Researcher: The target is a Roadblock/LAMTOR2 domain-containing protein from Gammaproteobacteria: MSNSLHENIEVIESGYEFLLAYAAQGRESDDGSDTRATLSRMSDATVAIVTSLGDEDGEFPAVVVDDSRKAGAAIRLVLGQDKISSELVDNLNASIHLRALLTDLFLLSETGNSNQRD

The starting binder is a nanobody: QVQLVESGGALVQPGGSLRLSCAASGFTHSISSDRWYRQAPGKEREWVATIYSRSGVTAYEDSVKGRFTISRDDARNTVYLQMNSLKPEDTAVYYCAKGGLFASGEIFIDSWGQGTQVTVSS

Backbone model:
């Protein structure tokens, strides 16, 4: 897989780390925060992952593509709100869709990058 | 097995700068990210910044973005935190950490340093 796949995975991971910190801030609104920019980069990364893996045959690439679409949809739902509170982000962070994608990307990165370390 | 040692903490005036260092020793082959955390008295330890060595992707907590820069020297196995425009609210013990957000979709920290004190006061 290309360096761009690894980069998109790391965008999602680091974005999630930001979102965990934001969720703890107790804010009513994302004014003055990088929350929207972070969510937008994560959304773009999910689209890029779908594109990168969409032509791959096999069971696990198909799982990653499906979960990327689902997580991306949840992120875009949140981006569509006028105000993004810490509580809304906490609910996104607890979303089964986002967590499933994070687990998929961990497995993909560990097995694909290591390339069957055996 | 990985040992992390932070250094560079000091007393500085508001508006000042510091560079923290985190030297790692031991075997680190399975860990792809380095992190800084901080803990002010009576508060929970909070995330500050992360760097991924493979891609160079970085992320920063809102209150430090634009003021702090995380970087890594692979040859020295050392991570840095350049802190500019310091404010009294940056006063804390700063910890470097190695670990993964990835292990189960949760944050795991495999190794913590002992911490270095940063105090910002006039």
């Amino acid at each position: 897989m290309s360096n761009s796949l690894h980069e998109n995975i790391e965008v999602i991971e680091s974005g999630y780390e930001f979102l965990l910190a934001y969720a703890a801030q107790g804010r009513e609104s994302d004014d003055g925060s990088d929350t929207r920019a972070t969510l937008s980069r994560m959304s773009d990364a999910t689209v890029a992952i779908v594109t990168s893996l969409g032509d791959e045959d096999g069971e696990f690439p198909a799982v990653v593509v499906d979960d990327s679409r689902k997580a991306g949809a949840a992120i875009r739902l949140v981006l569509g709100q006028d105000k993004i509170s810490s509580e809304l982000v906490d609910n996104l962070n607890a979303s089964i869709h986002l967590r499933a994608l994070l687990t998929d990307l961990f497995l993909l990165s560990e097995t694909g990058n290591s390339n069957q370390r055996d | 097995q990985v040992q992390l040692v932070e250094s560079g903490g000091a007393l500085v005036q508001p508006g000042g700068s510091l560079r923290l260092s985190c030297a790692a020793s031991g075997f680190t082959h399975s860990i792809s990210s380095d992190r800084w955390y901080r803990q002010a008295p009576g508060k929970e330890r909070e995330w500050v910044a992360t760097i991924y060595s493979r891609s160079g992707v970085t992320a920063y907590e809102d209150s430090v973005k634009g003021r702090f820069t995380i970087s890594r020297d692979d040859a020295r196995n050392t991570v840095y935190l350049q802190m500019n425009s310091l404010k009294p609210e940056d006063t804390a013990v700063y910890y470097c950490a190695k670990g993964g957000l990835f292990a189960s979709g949760e944050i795991f920290i495999d190794s913590w340093g002992q911490g270095t004190q940063v105090t910002v006061s006039s």

Where do they meet?

Modeller: Mostly along the target's helices. With each chain numbered sequentially, binder R35 in CDR1 forms a salt bridge with target E17, which also takes hydrogen bonds from binder W47 and T50. CDR2 covers the acidic stretch from target H6 to S14, CDR3 reaches target E13, Y16 and L20, and the framework meets target F18, Q25, S33 and D34. Every structure and outcome here is computed, and none is measured in a laboratory.

Researcher: What does S to G at position 104 of the binder do?

Modeller: Computed binding goes up sharply, making this the best design so far. The CDR3 serine has no stable contact, whereas glycine makes a backbone hydrogen bond to target T103. Having no side chain probably lets the loop bend into place against that helix.

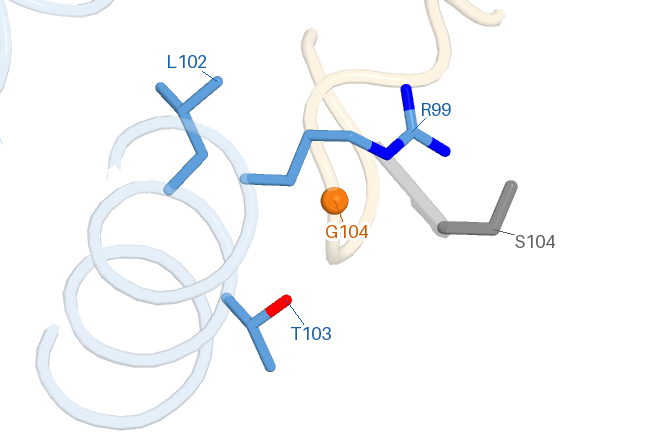
S to G at position 104 near target R99, L102 and T103, with the old binder overlaid on the new pose, the old residue gray, the new orange and the target blue. In every panel, a dashed line is a polar contact in that particular model; the text goes by what most predictions agree on, which may be fewer bonds.

Researcher: Keeping G104, what about R to Y at position 35, T to A at 50 and Y to W at 52?

Modeller: The calculation strongly disfavors the set. The old residues supply a salt bridge and hydrogen bond to target E17, plus contacts with target E10, E13 and S14. The variant cannot be placed reliably. Stripping partners from the glutamate may be responsible, but no mutation is isolated.

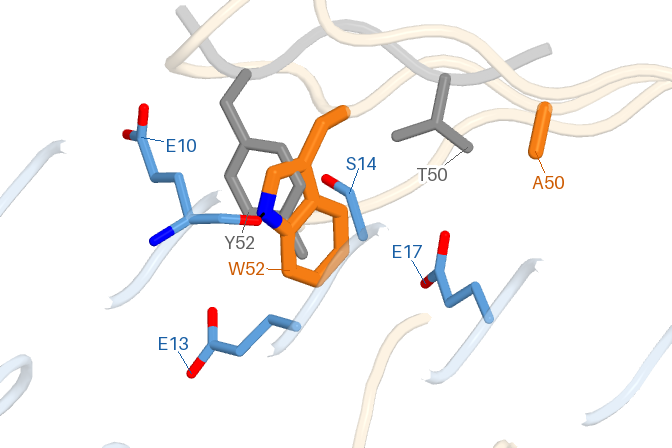
Y to W at position 52 and T to A at 50, with target E10, E13, S14 and E17.

Researcher: And V to S at position 57?

Modeller: It is predicted to weaken binding greatly. This CDR2 valine rests against target E10 and V11, while serine keeps no lasting contact. A small polar side chain seems a poor substitute for valine's nonpolar surface.

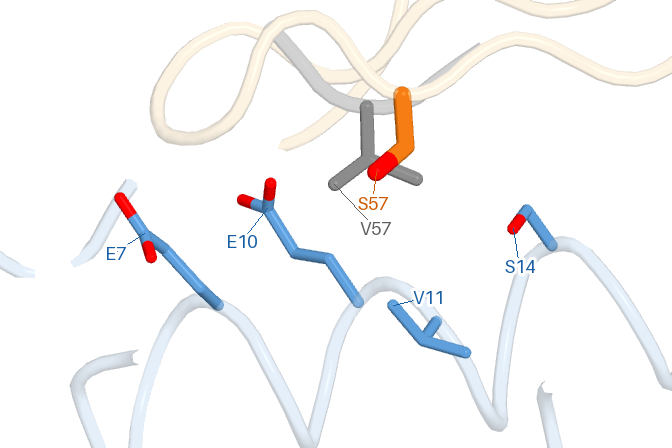
V to S at position 57, with target E7, E10, V11 and S14.

Researcher: How about Y to D at position 52, F to N at 102 and G to K at 105?

Modeller: Computed binding falls steeply, and the binder sits differently. D52 trades tyrosine's contacts with target E10, E13 and S14 for target Y16, L20 and a salt bridge to R99. N102 loses phenylalanine's contact with target F106, and K105 finds no steady partner. The acidic patch may repel aspartate, though all three mutations could contribute.

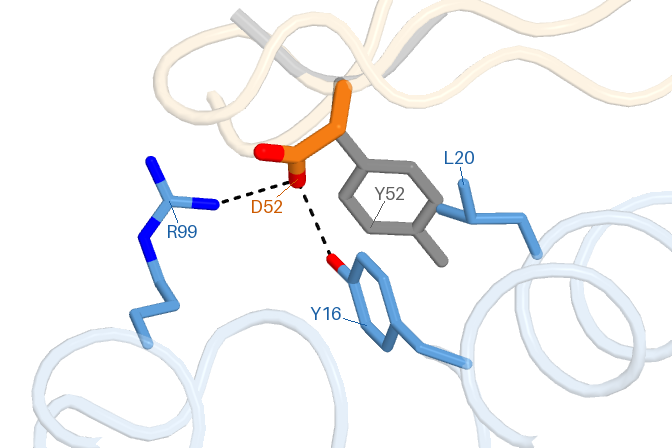
Y to D at position 52 near target Y16, L20 and R99, with the old binder overlaid on the new pose.

Researcher: What comes of S to N at position 55, L to M at 101 and A to P at 103?

Modeller: The calculation favors them, and all three join the best design so far. N55 adds packing against target E10, M101 reaches target Y16 as well as E13, and P103 keeps alanine's contacts with target T103 and F106. Binder G104 gains a backbone hydrogen bond to target R99, while binder F102 loosens from target F106. Proline may steady the loop, but the credit belongs to the set.

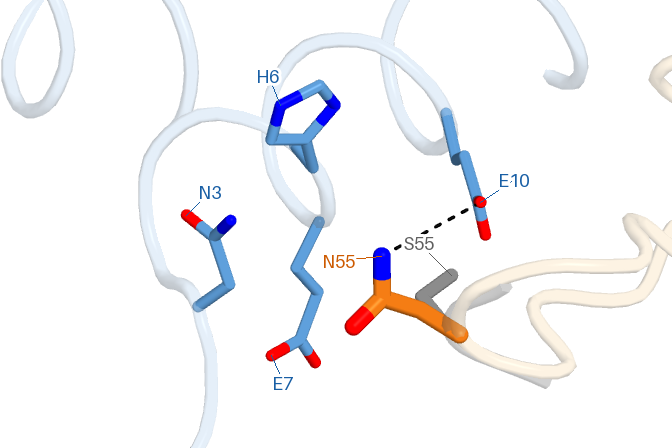
S to N at position 55, with target N3, H6, E7 and E10.

Researcher: From there, G to Q at position 105?

Modeller: That variant is far less likely to bind, by the model. Glycine only grazes target Y16, L20 and L102, and with glutamine no dependable pose emerges. There may be too little room for a long side chain.

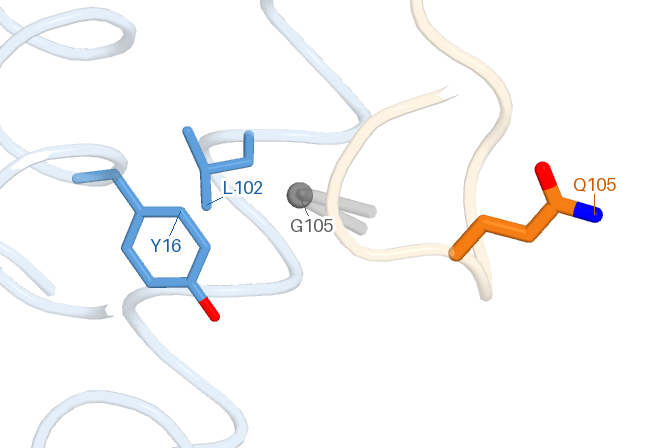
G to Q at position 105, overlaid on the earlier pose near target Y16 and L102.

Researcher: What about V to S at position 57, G to S at 104 and D to S at 110?

Modeller: Computed binding drops a long way, leaving the pose uncertain. V57 normally meets target E10 and V11, G104 bonds to target R99 and T103, and D110 has no regular partner. Earlier rounds make the first two mutations the likelier causes.

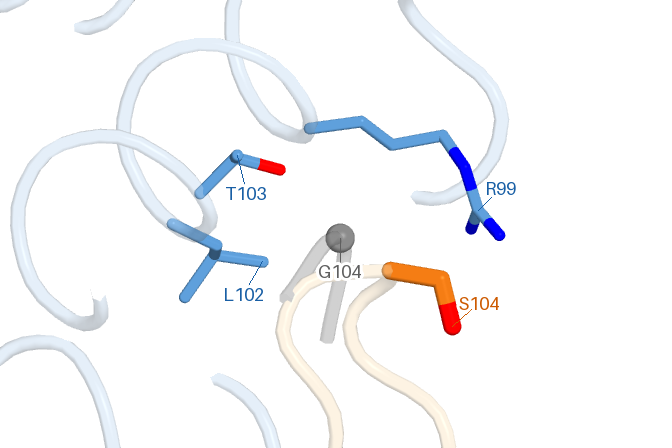
G to S at position 104, with target R99, L102 and T103.

Researcher: And R to H at position 35, G to M at 105 and I to Y at 107?

Modeller: These are heavily disfavored by the calculation, with no trustworthy placement. They replace the arginine and isoleucine that meet target E17, and the glycine beside target Y16. Lost positive charge and added bulk are both plausible reasons.

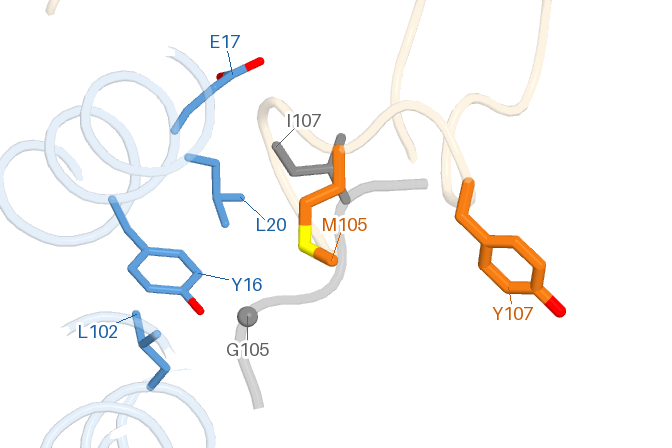
G to M at position 105 and I to Y at 107, overlaid on the earlier pose near target Y16, E17, L20 and L102.

Researcher: What happens with R to S at position 54, N to W at 55 and M to Y at 101?

Modeller: Together they are predicted to weaken binding severely. Beforehand, R54 hydrogen-bonds to target H6, N55 lies against target E7 and E10, and M101 against target E13 and Y16. The aromatic rings may fit badly, but the new pose is too uncertain to tell.

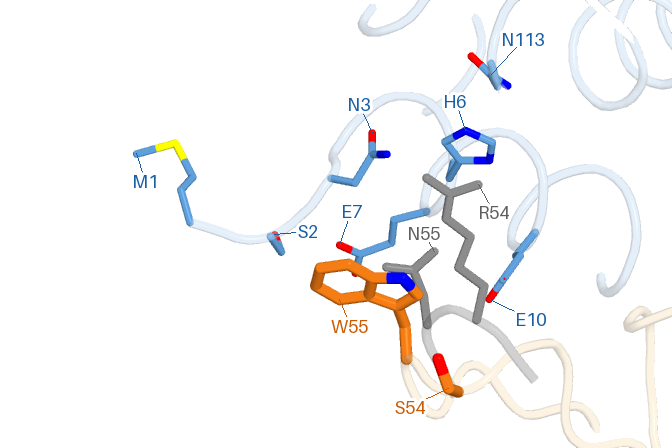
N to W at position 55 and R to S at 54, overlaid on the earlier pose near target N3, H6, E7 and E10.

Researcher: And G to S at position 104 alone?

Modeller: Computed binding goes down sharply. Glycine makes backbone hydrogen bonds to target R99 and T103, and serine keeps only the former. Binder P103 picks up a bond to target T103, apparently without compensating.

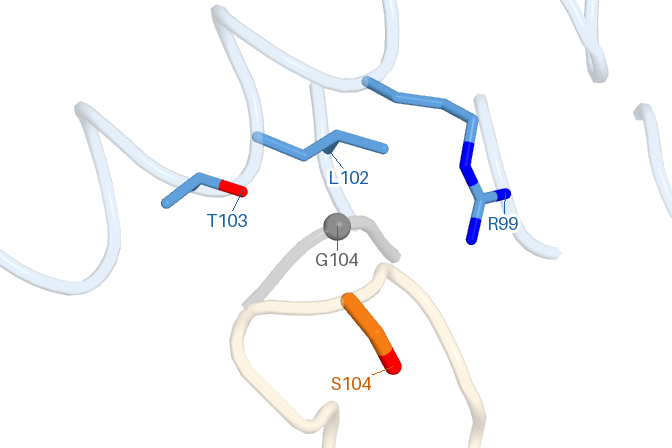
G to S at position 104, beside target R99, L102 and T103.

Researcher: How does V to H at position 57 fare?

Modeller: It is less likely to bind, by the model. Histidine stays on target E10 but exchanges target V11 for E7, and binder Y52 shifts its hydrogen bond from target E13 to E17. Both serine and histidine lose target V11, suggesting that this nonpolar contact matters.

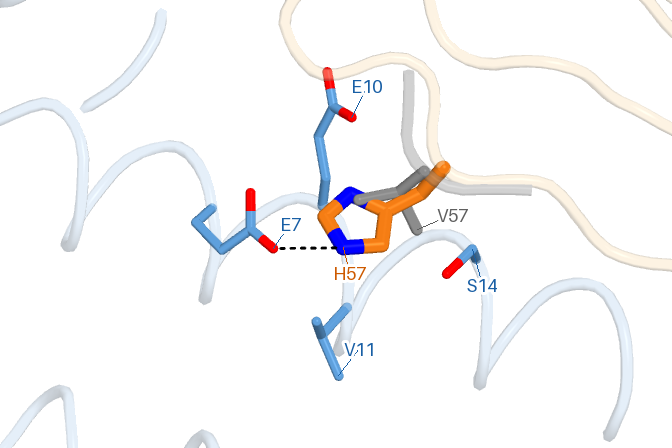
V to H at position 57, with target E7, E10, V11 and S14.

Researcher: What about N to S at position 55, M to L at 101 and G to S at 104?

Modeller: The calculation disfavors this by a wide margin. S55 and L101 keep their predecessors' partners, but S104 again loses the bond to target T103, and binder Y52 stops packing against target E13. The mutation at 104 causes a large drop alone, so this round says little about the others.

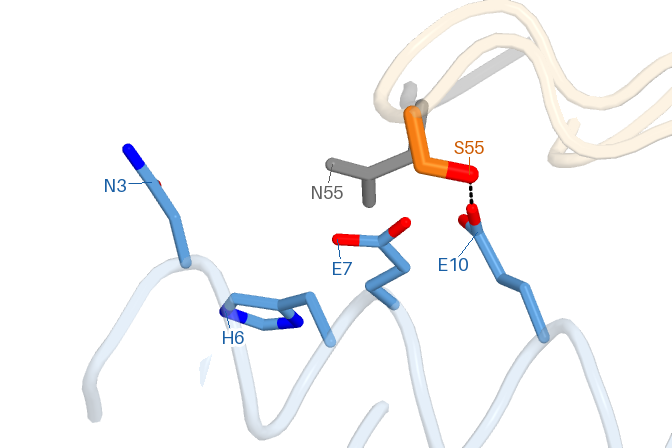
N to S at position 55, with target N3, H6, E7 and E10.

Researcher: And G to N at position 56?

Modeller: Computed binding goes down. Either residue merely brushes target E10, so direct contacts do not explain it. Binder Y52 loses its hydrogen bond to target E13, perhaps because CDR2 changes shape.

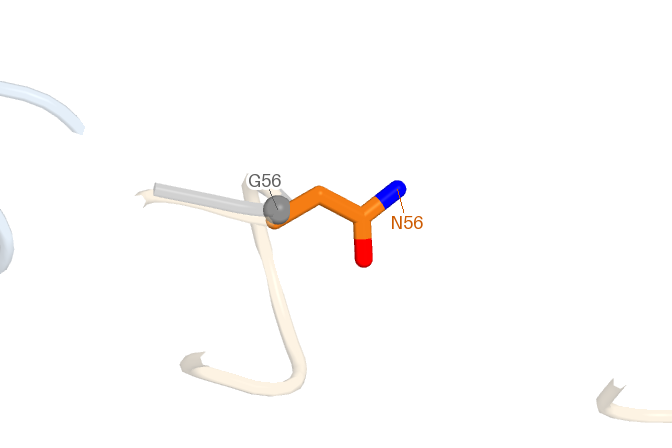
G to N at position 56, with no target residue near enough to draw.

Researcher: What does F to G at position 102 do?

Modeller: It is predicted to strengthen binding and becomes the best design so far. Phenylalanine by now only skims target F106, and glycine lightly touches target L102 and F106. Binder M101 gains contact with target E17, while binder P103 loses target T103. Removing a little-used ring may let CDR3 settle better.

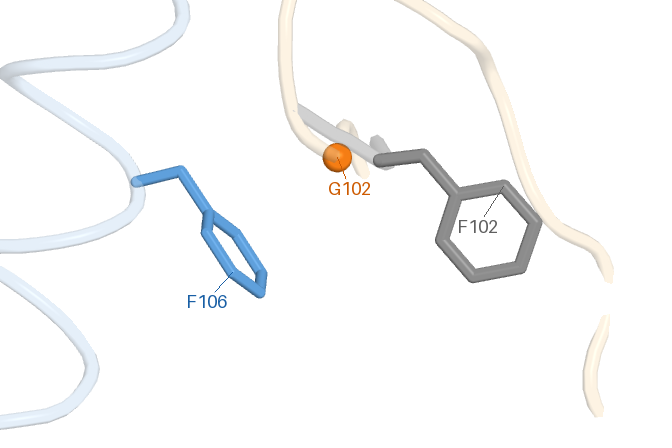
F to G at position 102, with target F106.

Researcher: With G102 kept, what about I to E at position 31, R to E at 35 and R to K at 54?

Modeller: By the model, this variant is much less likely to bind, and its pose is unresolved. I31 has no consistent contact, but R35 pairs with target E17 and R54 bonds to target N3 and H6. Setting glutamate opposite target E17 probably causes repulsion, although that mutation is not tested alone.

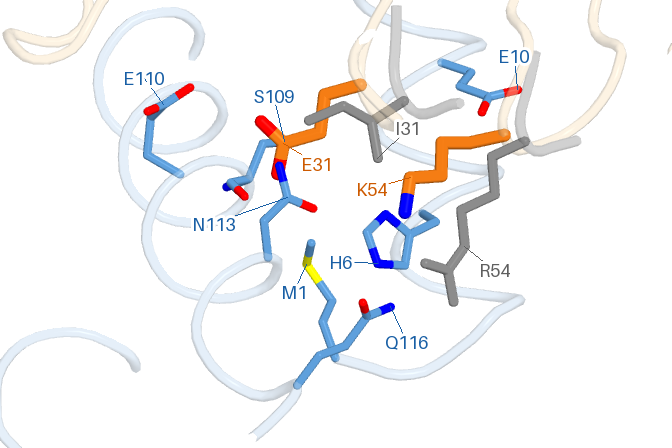
R to K at position 54 and I to E at 31, overlaid on the earlier pose near target H6, E10, E110 and N113.

Researcher: And G to S at position 104 in this background?

Modeller: The calculation disfavors it. The backbone hydrogen bond moves from target T103 to R99, and binder M101 loses target E17. New contacts from binder G105 to target R99 and binder I107 to target L20 seem not to make up for that.

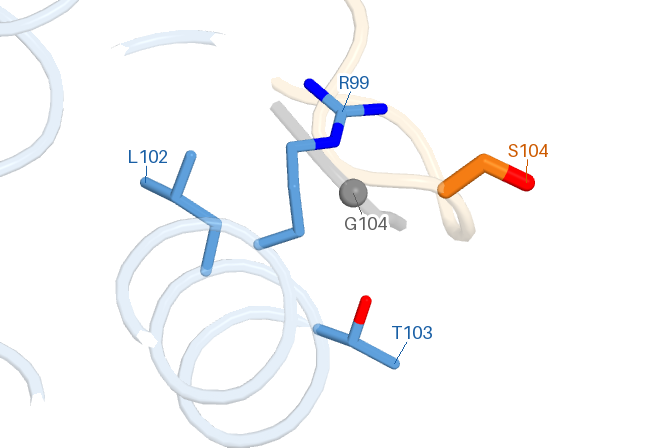
G to S at position 104, near target R99, L102 and T103.

Researcher: How about R to Y at position 35, Y to K at 52 and R to Q at 54?

Modeller: Computed binding falls greatly. Y35 hydrogen-bonds to target E17 in place of arginine's salt bridge, Q54 keeps target H6 but swaps N3 for E10, and binder W47 loses its hydrogen bond to target E17. K52 adds salt bridges to target E13 and E17, so supplying positive charge from another position appears insufficient in this combination.

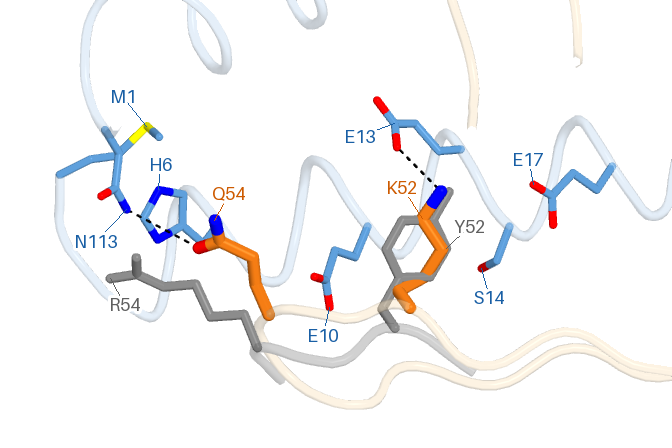
Y to K at position 52 and R to Q at 54, with target H6, E10, E13, S14 and E17.

Researcher: And G to H at position 104?

Modeller: It is predicted to weaken binding. Like serine, histidine makes its backbone bond to target R99 instead of T103, and binder M101 leaves target E17. Two very different side chains giving the same shift suggests that the loop's fit depends on glycine.

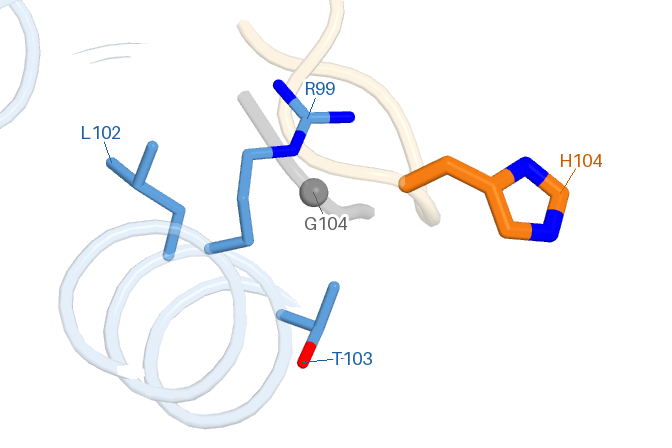
G to H at position 104, with target R99, L102 and T103.

Researcher: Which design is best overall?

Modeller: The one from the round with F to G at position 102: QVQLVESGGALVQPGGSLRLSCAASGFTHSISSDRWYRQAPGKEREWVATIYSRNGVTAYEDSVKGRFTISRDDARNTVYLQMNSLKPEDTAVYYCAKGGMGPGGEIFIDSWGQGTQVTVSS

It differs from the start at N55, M101, G102, P103 and G104. Its computed binding is far higher, and its interface is predicted with confidence.

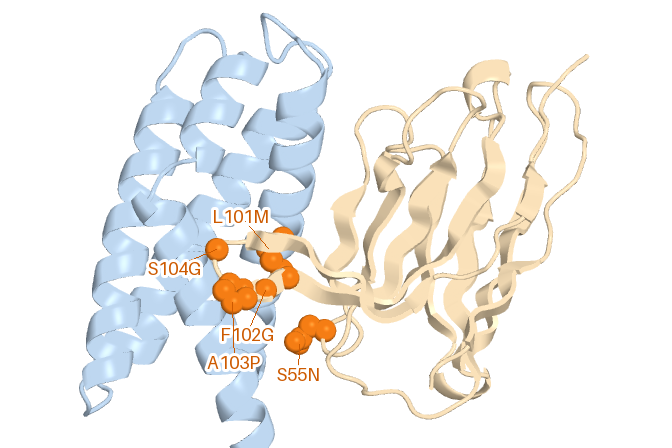
The whole final complex, with the target pale blue, the binder pale orange and side chains that differ from the start as orange spheres.

Researcher: So what does this target want from a binder?

Modeller: The predictions favor surrounding target E17 with positive charge and hydrogen-bond donors: binder R35, W47 and T50. Nearby, aromatic Y52 covers target E10 and S14 and bonds to E13, while R54 reaches target N3 and H6. Support for these comes from contacts and combined mutations only. The binder's framework residues W47, E61, D62 and K65 all make polar contacts but are never varied.

Single mutations give firmer support for a compact nonpolar valine at binder position 57, and for glycine at 56, 102, 104 and 105, with G104 bonding to target T103. Polar N55, flexible M101 and rigid P103 are favored as a group.

The predictions argue against adding side chains at those glycines, putting polar residues at 57, and combinations that remove R35 or bring acidic residues toward the target's glutamates.